# Reshaping a minibinder against a BsuBI/PstI restriction endonuclease domain

The starting design was a 74-residue minibinder that lay edge to edge with a strand of its target, a bacterial BsuBI/PstI restriction endonuclease domain-containing protein. All structures and outcomes here come from prediction, and none was measured at the bench.

Target sequence: MARIPVRIKDGETITLSAGEHSELIRASLEEFSPRFVPNGELIYVGDTGSKWGYFDRALLKSLRVGVGQHGKMPDVVIYFREKNWLILAEAVTSSGPVDGRRHTELSELFSNSTAGLVYVTAFPSRGEVMRKYLSMIAWETEVWSADAPTHLIHFNGSRFLGPYSK

Starting binder: RIFRLTDKDGRVRDVEPSGDVREASIENEDGRVLPMFVFKDPDGDVRVAVKDADGELIYDKFDLDVIDDAFARR

The binder's third strand and following loop paired with target Thr150, Leu152 and His154 through the backbones of Glu29, Glu27 and Ser25. Binder Arg22 reached the backbone of target Leu134, Ser135 and Ile137, while Ala24, Ile26, Met36 and Val38 covered a largely hydrophobic patch around target Ile153 and Phe155. The binder's helix and preceding loop faced target Arg126 and Arg131.

## 1. Arg22→Lys/Lys61→Pro/Ile67→Trp

This variant was predicted to bind more tightly than the start and became the current lead. Ile67 had reached only target Arg126, whereas the larger tryptophan also covered Ala148, His151 and Ile153. Pro61 removed a positive charge beside target Arg131, and Lys22 kept its predecessor's hydrogen bonds except that to target Leu134. Added burial and reduced repulsion may both have helped.

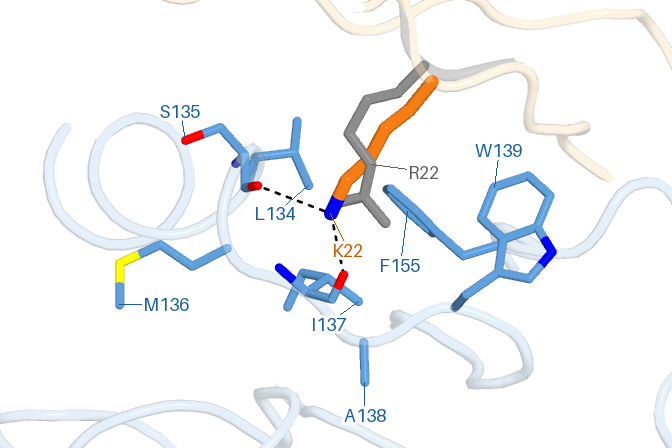
Arg22→Lys near target Ser135, Ile137 and Trp139, with the old side chain gray, the new one orange and target residues blue. Throughout, dashed lines are the polar contacts of just the one model drawn; the text follows the consensus of the predictions, so the two can differ.

## 2. Glu23→Arg/Glu27→Val

The modelled interface deteriorated. Position 23 remained peripheral. Val27 preserved the strand pairing with target Leu152 but exchanged a hydrogen bond to His154 for contact with Pro163, possibly a poor trade.

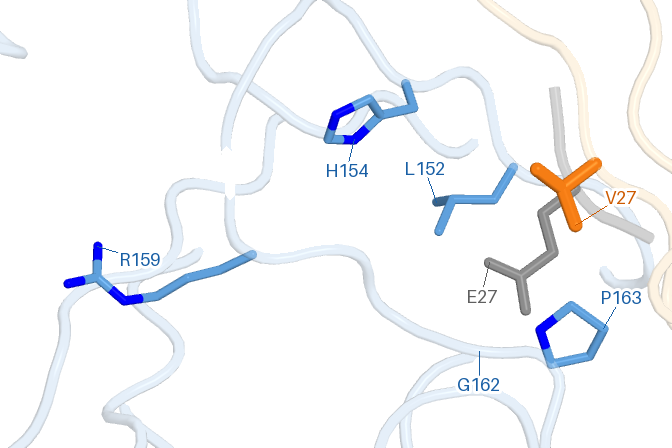
Glu27→Val beside target Leu152, His154 and Pro163.

## 3. Met36→Ile/Leu64→Val

Predicted binding was weaker than for the current lead. Ile36 still met target Ile153, but the shorter Val64 lost target Ala148 and kept only Arg126. Both replacements branch close to the backbone and may have filled their spaces less well.

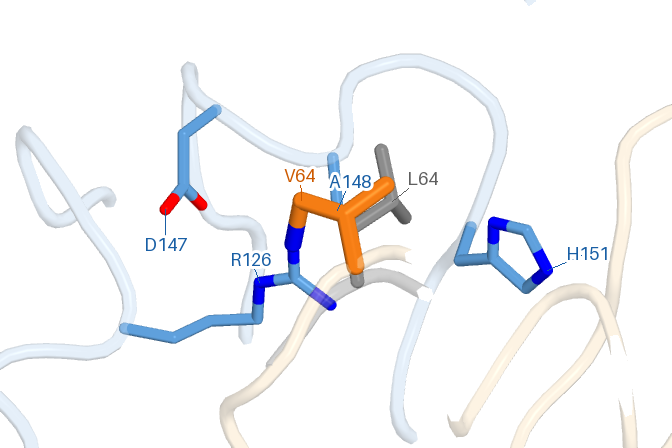
Leu64→Val with target Arg126, Ala148 and His151.

## 4. Phe62→Tyr/Asp63→Pro

The model rated this pair about level with the current lead, which stayed. Tyr62 kept target Arg131 but let go of Arg126, and Pro63 remained marginal. Nearby, binder Asp68 gained a salt bridge to target Arg126, while Lys22 lost its hydrogen bond to target Ser135. These shifts may have cancelled.

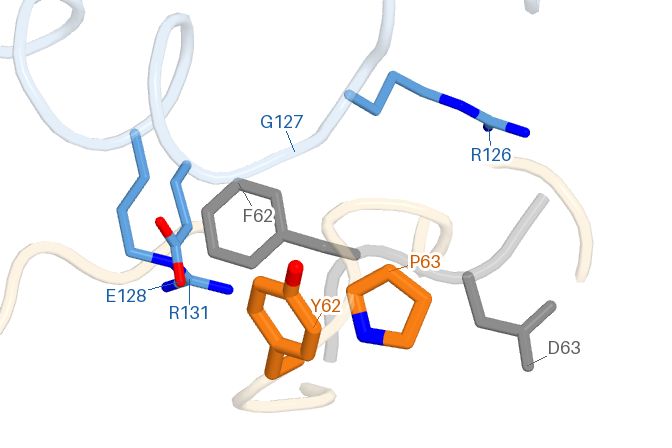
Phe62→Tyr/Asp63→Pro near target Arg126 and Arg131, with the old binder laid onto the new pose.

## 5. Lys22→Arg/Phe62→Asp

The modelled interface improved, and both changes were carried forward. Arg22 recovered the hydrogen bond to the target Leu134 backbone. Asp62 gave up the ring's contacts with target Arg126 and Arg131, but bonded to Arg131 through its backbone and brought negative charge to this basic surface. Binder Leu64 and Trp67 also reached target Met130, suggesting a more closely seated helix.

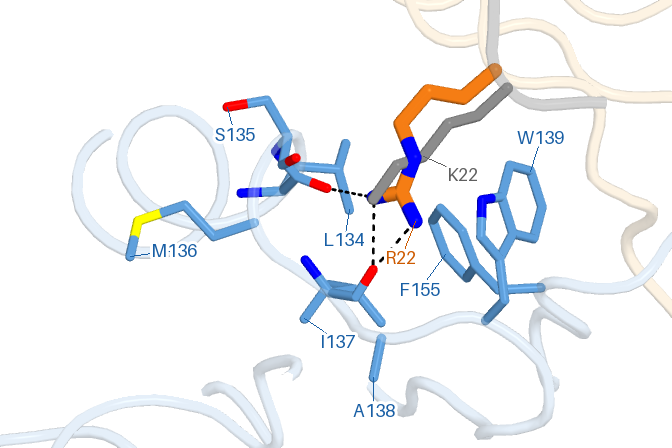
Lys22→Arg with target Leu134, Ser135, Ile137 and Phe155.

## 6. Ile26→Leu/Phe71→Met

Predicted binding hardly moved, and neither change was kept. Leu26 lost target Ile153 but held His151, which Met71 contacted as the phenylalanine had. The surface around that histidine seemed to accept different hydrophobic shapes.

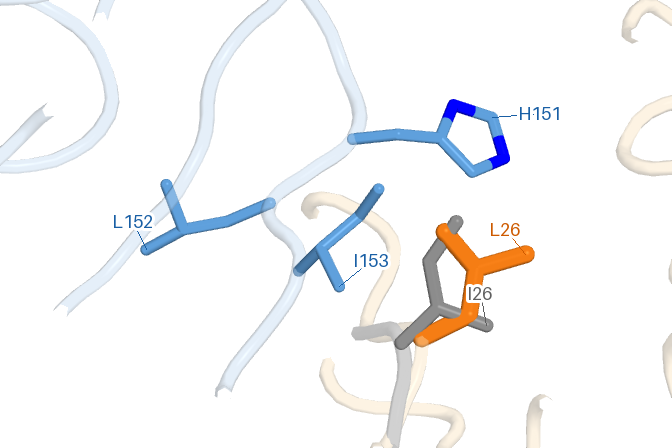
Ile26→Leu beside target His151 and Ile153.

## 7. Ala24→Gln/Glu29→Pro/Asp68→Phe

By the model, this variant was far less likely to bind. It could not be placed reliably, so only the old contacts offer clues. Ala24 had rested against target Phe155, where glutamine might not fit. Glu29 had paired with target Thr150 and formed a salt bridge to Arg35, and proline has neither an amide hydrogen nor a charge. Phe68 could not keep the salt bridge to target Arg126.

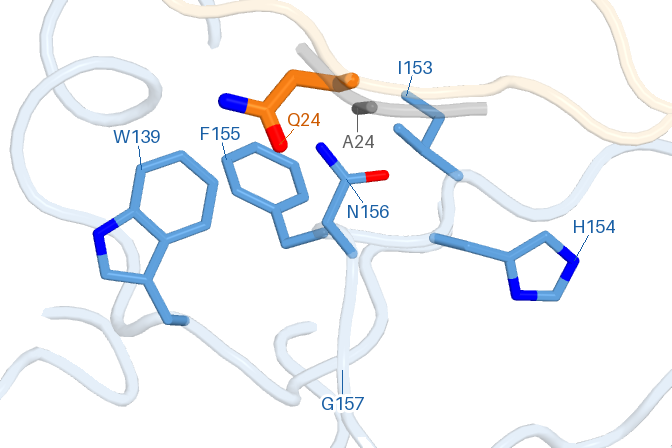
Ala24→Gln with target Trp139, Ile153 and Phe155.

## 8. Glu27→Thr/Arg47→Gln/Asp68→Ile

The predicted outcome was essentially unchanged, so the current lead stood. Thr27 retained the hydrogen bonds to target Leu152 and His154. Gln47 removed a like charge near target Arg131, while Ile68 gave up the salt bridge to Arg126. That bridge was apparently dispensable here, though the relieved repulsion may have masked its loss.

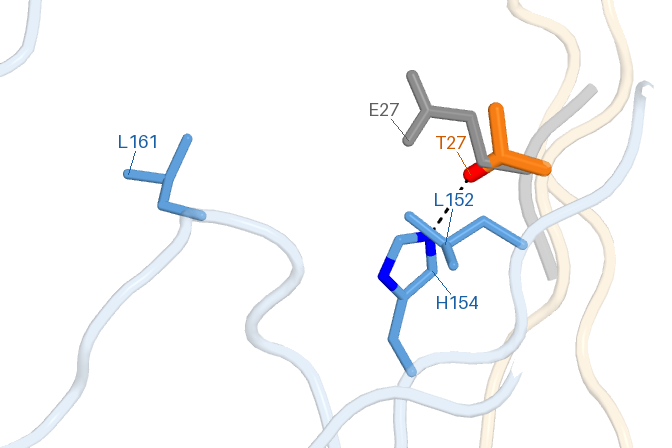
Glu27→Thr beside target Leu152 and His154.

## 9. Arg22→Leu/Asn28→Leu/Leu64→Gln

This combination was predicted to bind much more weakly. Leu22 lost the arginine's hydrogen bonds and only grazed the target. Polar Gln64 withdrew from target Arg126, Met130 and Arg131, while Leu28 still met His151. Two separate anchors had loosened together, so neither can take the blame alone.

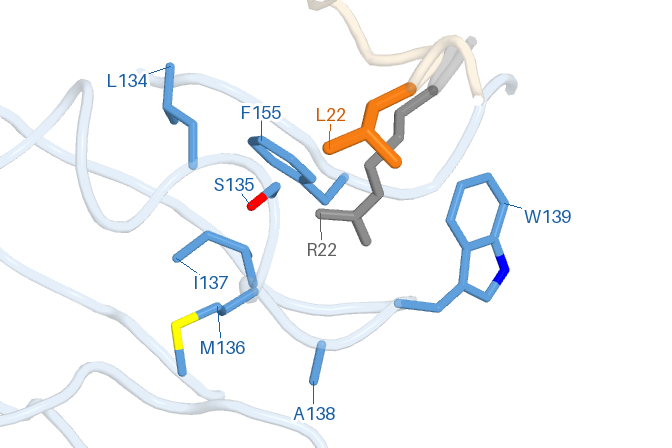
Arg22→Leu with target Leu134, Ser135 and Phe155.

## 10. Val33→Ile/Arg47→Ile/Asp65→Ala

The model judged this variant more likely to bind, making it the current lead. None of the new side chains engaged the target firmly. Ile47 removed the positive charge near target Arg131, and the backbone of binder Asp60 gained a hydrogen bond to that arginine, although Trp67 lost target Ala148 and His151. Charge relief is a plausible reason, but Gln47 had offered it in step 8, with other partners, for no net gain.

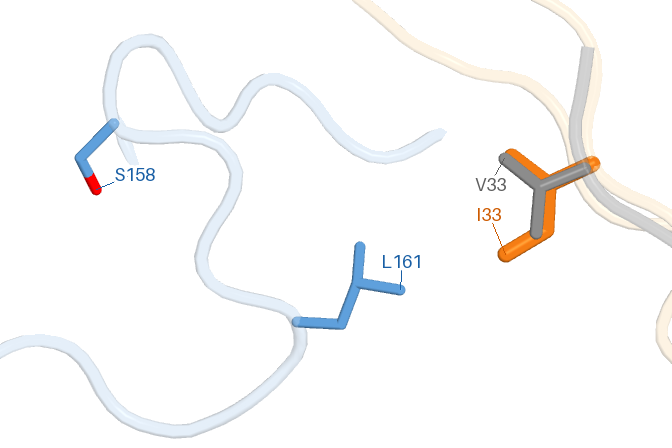
Val33→Ile with target Ser158 and Leu161.

## 11. Arg22→Gln/Glu29→Arg/Met36→Ala

The modelled interface deteriorated sharply. Gln22 lost the hydrogen bonds to target Ser135 and Ile137, resting only against Trp139. Arg29 replaced the salt bridge to target Arg35 with a like-charge pairing, and Ala36 was too short to reach target Ile153. Binder Val46 and Asp60 also lost their bonds to target Arg131, so the disruption was widespread.

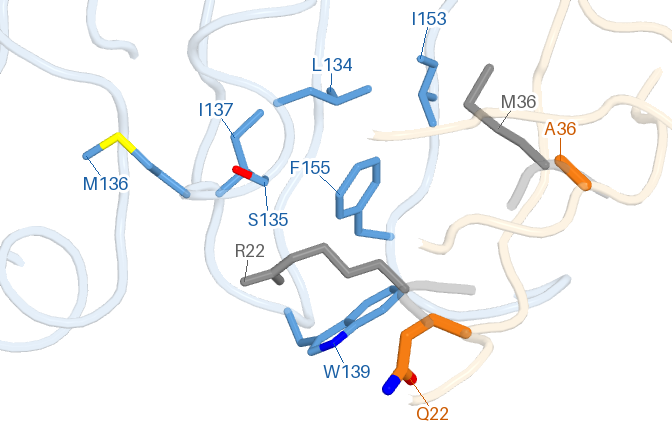
Arg22→Gln/Met36→Ala with target Ser135, Ile137, Trp139 and Ile153.

## 12. Glu27→Arg/Arg32→Val/Asp60→Asn

Binding was expected to weaken relative to the current lead. Arg27 kept the strand pairing but traded the hydrogen bond to target His154 for contact with Phe160. Asn60 lost the backbone bond to target Arg131, perhaps because a neutral residue drew the arginine in less well. Position 32 stayed clear of the target.

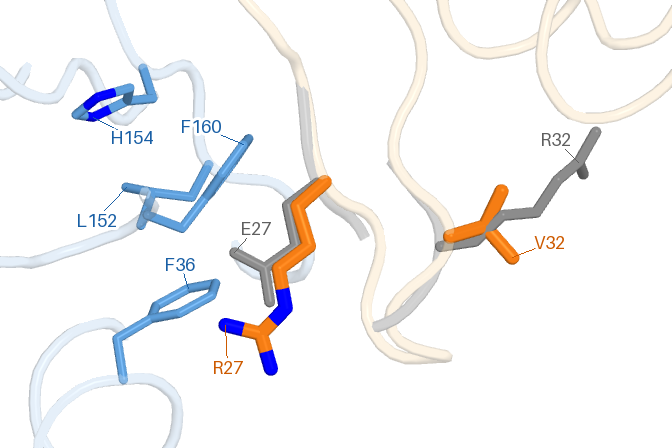
Glu27→Arg/Arg32→Val with target Leu152, His154 and Phe160.

## 13. Arg22→Met/Ile33→Val

The model saw little difference, and the current lead was retained. Met22 made none of the arginine's hydrogen bonds, yet lay along target Ser135, Ile137 and Phe155, while position 33 remained out of contact. A long, flexible side chain that covers this surface may therefore matter more than charge or hydrogen bonding.

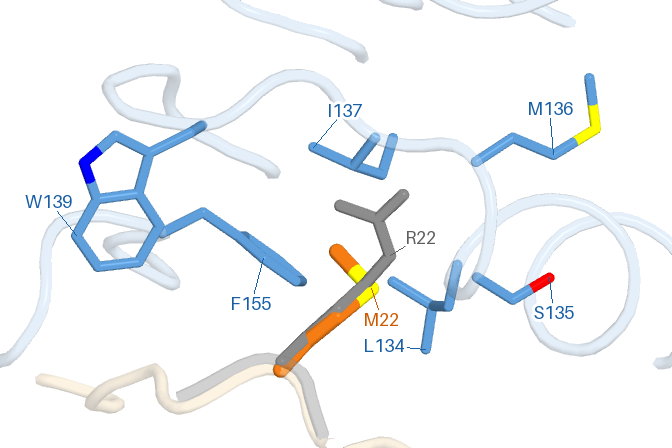
Arg22→Met beside target Ser135, Ile137 and Phe155.

## 14. Glu27→Met/Val66→Phe

Tighter binding was predicted, and this pair joined the current lead. Met27 lost the hydrogen bond to target His154 but laid its side chain against Leu152, keeping the backbone pairing. Valine and arginine had lost the same bond without gaining that hydrophobic contact, which may explain the difference. Phe66 made no lasting target contact, though an indirect contribution cannot be excluded.

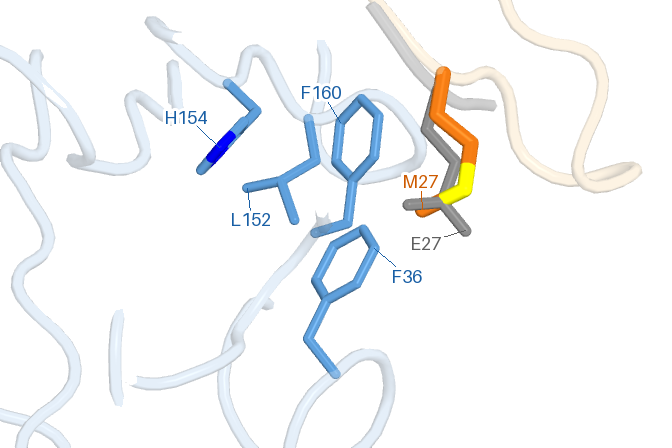
Glu27→Met with target Phe36, Leu152 and His154.

## 15. Ser25→Glu/Val46→Leu

These changes made binding less likely, by the model. Glu25 kept its pairing with target His154 and added contact with Phe160. Leu46 still met target Arg131 and Ser135 but lost its backbone hydrogen bond to the arginine, perhaps because the longer side chain shifted the fit.

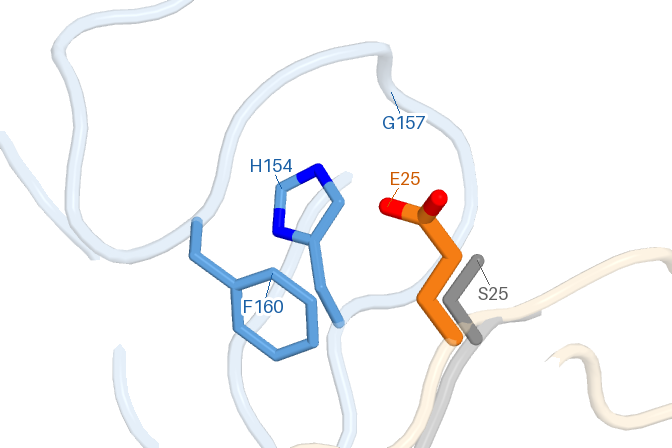
Ser25→Glu near target His154 and Phe160.

## 16. Asp52→Ala/Ala72→Arg

Predicted binding held roughly steady, and the changes were set aside. Neither position engaged the target before or after. Elsewhere, binder Glu29 and Val46 lost their backbone bonds to target Thr150 and Arg131 at no evident cost, a caution against leaning on any single modelled bond.

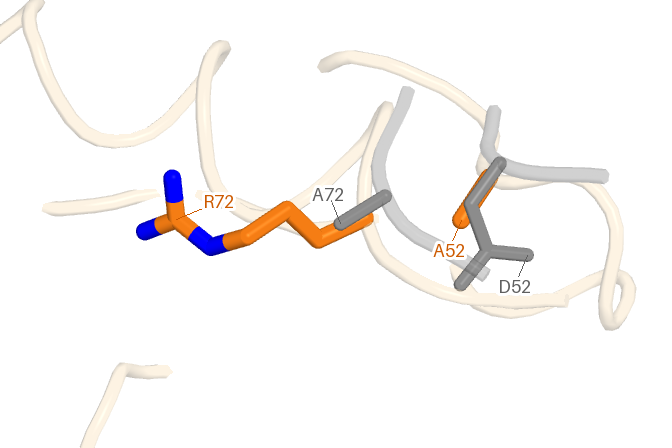
Asp52→Ala/Ala72→Arg, with no target residue close enough to be drawn.

## 17. Ala24→Gly/Glu29→Tyr/Asp62→Leu

The variant was predicted to bind more weakly than the current lead. Gly24 lost the methyl group that had rested on target Phe155, and glycine also tends to loosen a strand. Tyr29 kept the pairing with target Thr150 and leaned against Arg35, while position 62 remained marginal to target Arg131. Both of those changes removed a negative charge near an arginine, which may have added to the cost.

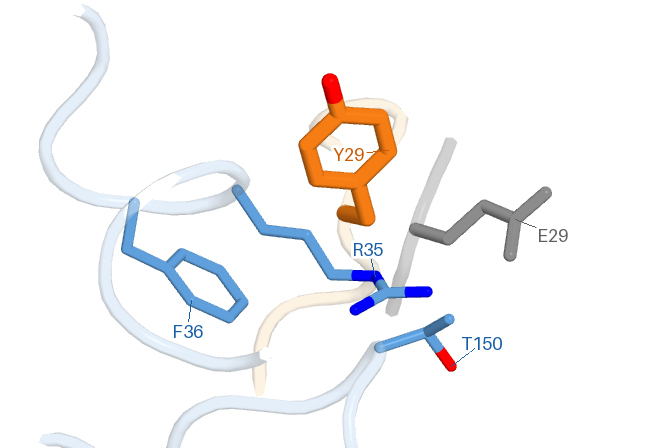
Glu29→Tyr with target Arg35, Phe36 and Thr150.

## The resulting design

The best design was that of step 14, carrying Glu27→Met/Val33→Ile/Arg47→Ile/Lys61→Pro/Phe62→Asp/Asp65→Ala/Val66→Phe/Ile67→Trp. Its interface was modelled confidently, and it was far more likely to bind than the start, by the model.

Final binder: RIFRLTDKDGRVRDVEPSGDVREASIMNEDGRILPMFVFKDPDGDVIVAVKDADGELIYDPDDLAFWDDAFARR

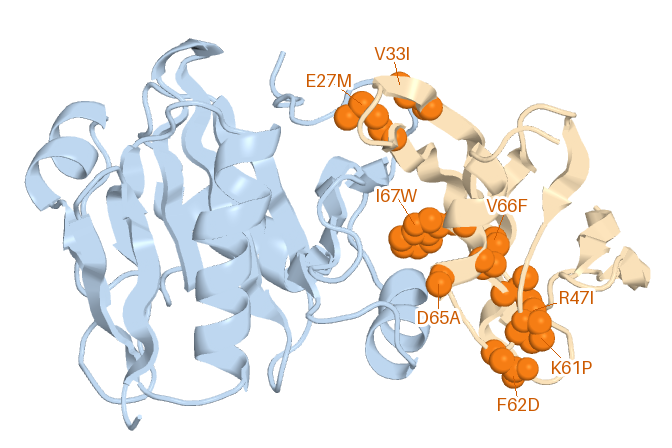
The whole final complex, with the target pale blue, the binder pale orange and side chains that differ from the start as orange spheres.

## What the target wants from a binder

The predictions favor a binder strand paired along target Thr150, Leu152, His154 and Asn156, through positions 29, 27, 25 and 23. Its preferred side chains were a long one at 22 (arginine, lysine or methionine), alanine at 24 against target Phe155, a hydrophobic residue at 26, methionine at 27 against target Leu152, and glutamate at 29. Binder Met36 and Val38 completed the hydrophobic cover.

Around target Arg126, Met130 and Arg131, the predictions favor leucine at 64 and tryptophan at 67. They also favor neutral or acidic neighbors for target Arg131, which bonded to the backbones of binder Val46, Asp60 and Pro61.

The model's results argue against positive charge facing the target's arginines, leucine or glutamine at 22, glycine or glutamine at 24, proline at 29, shorter side chains at 36, and smaller or polar ones at 64. Because every step combined changes, each single-position preference remains an inference.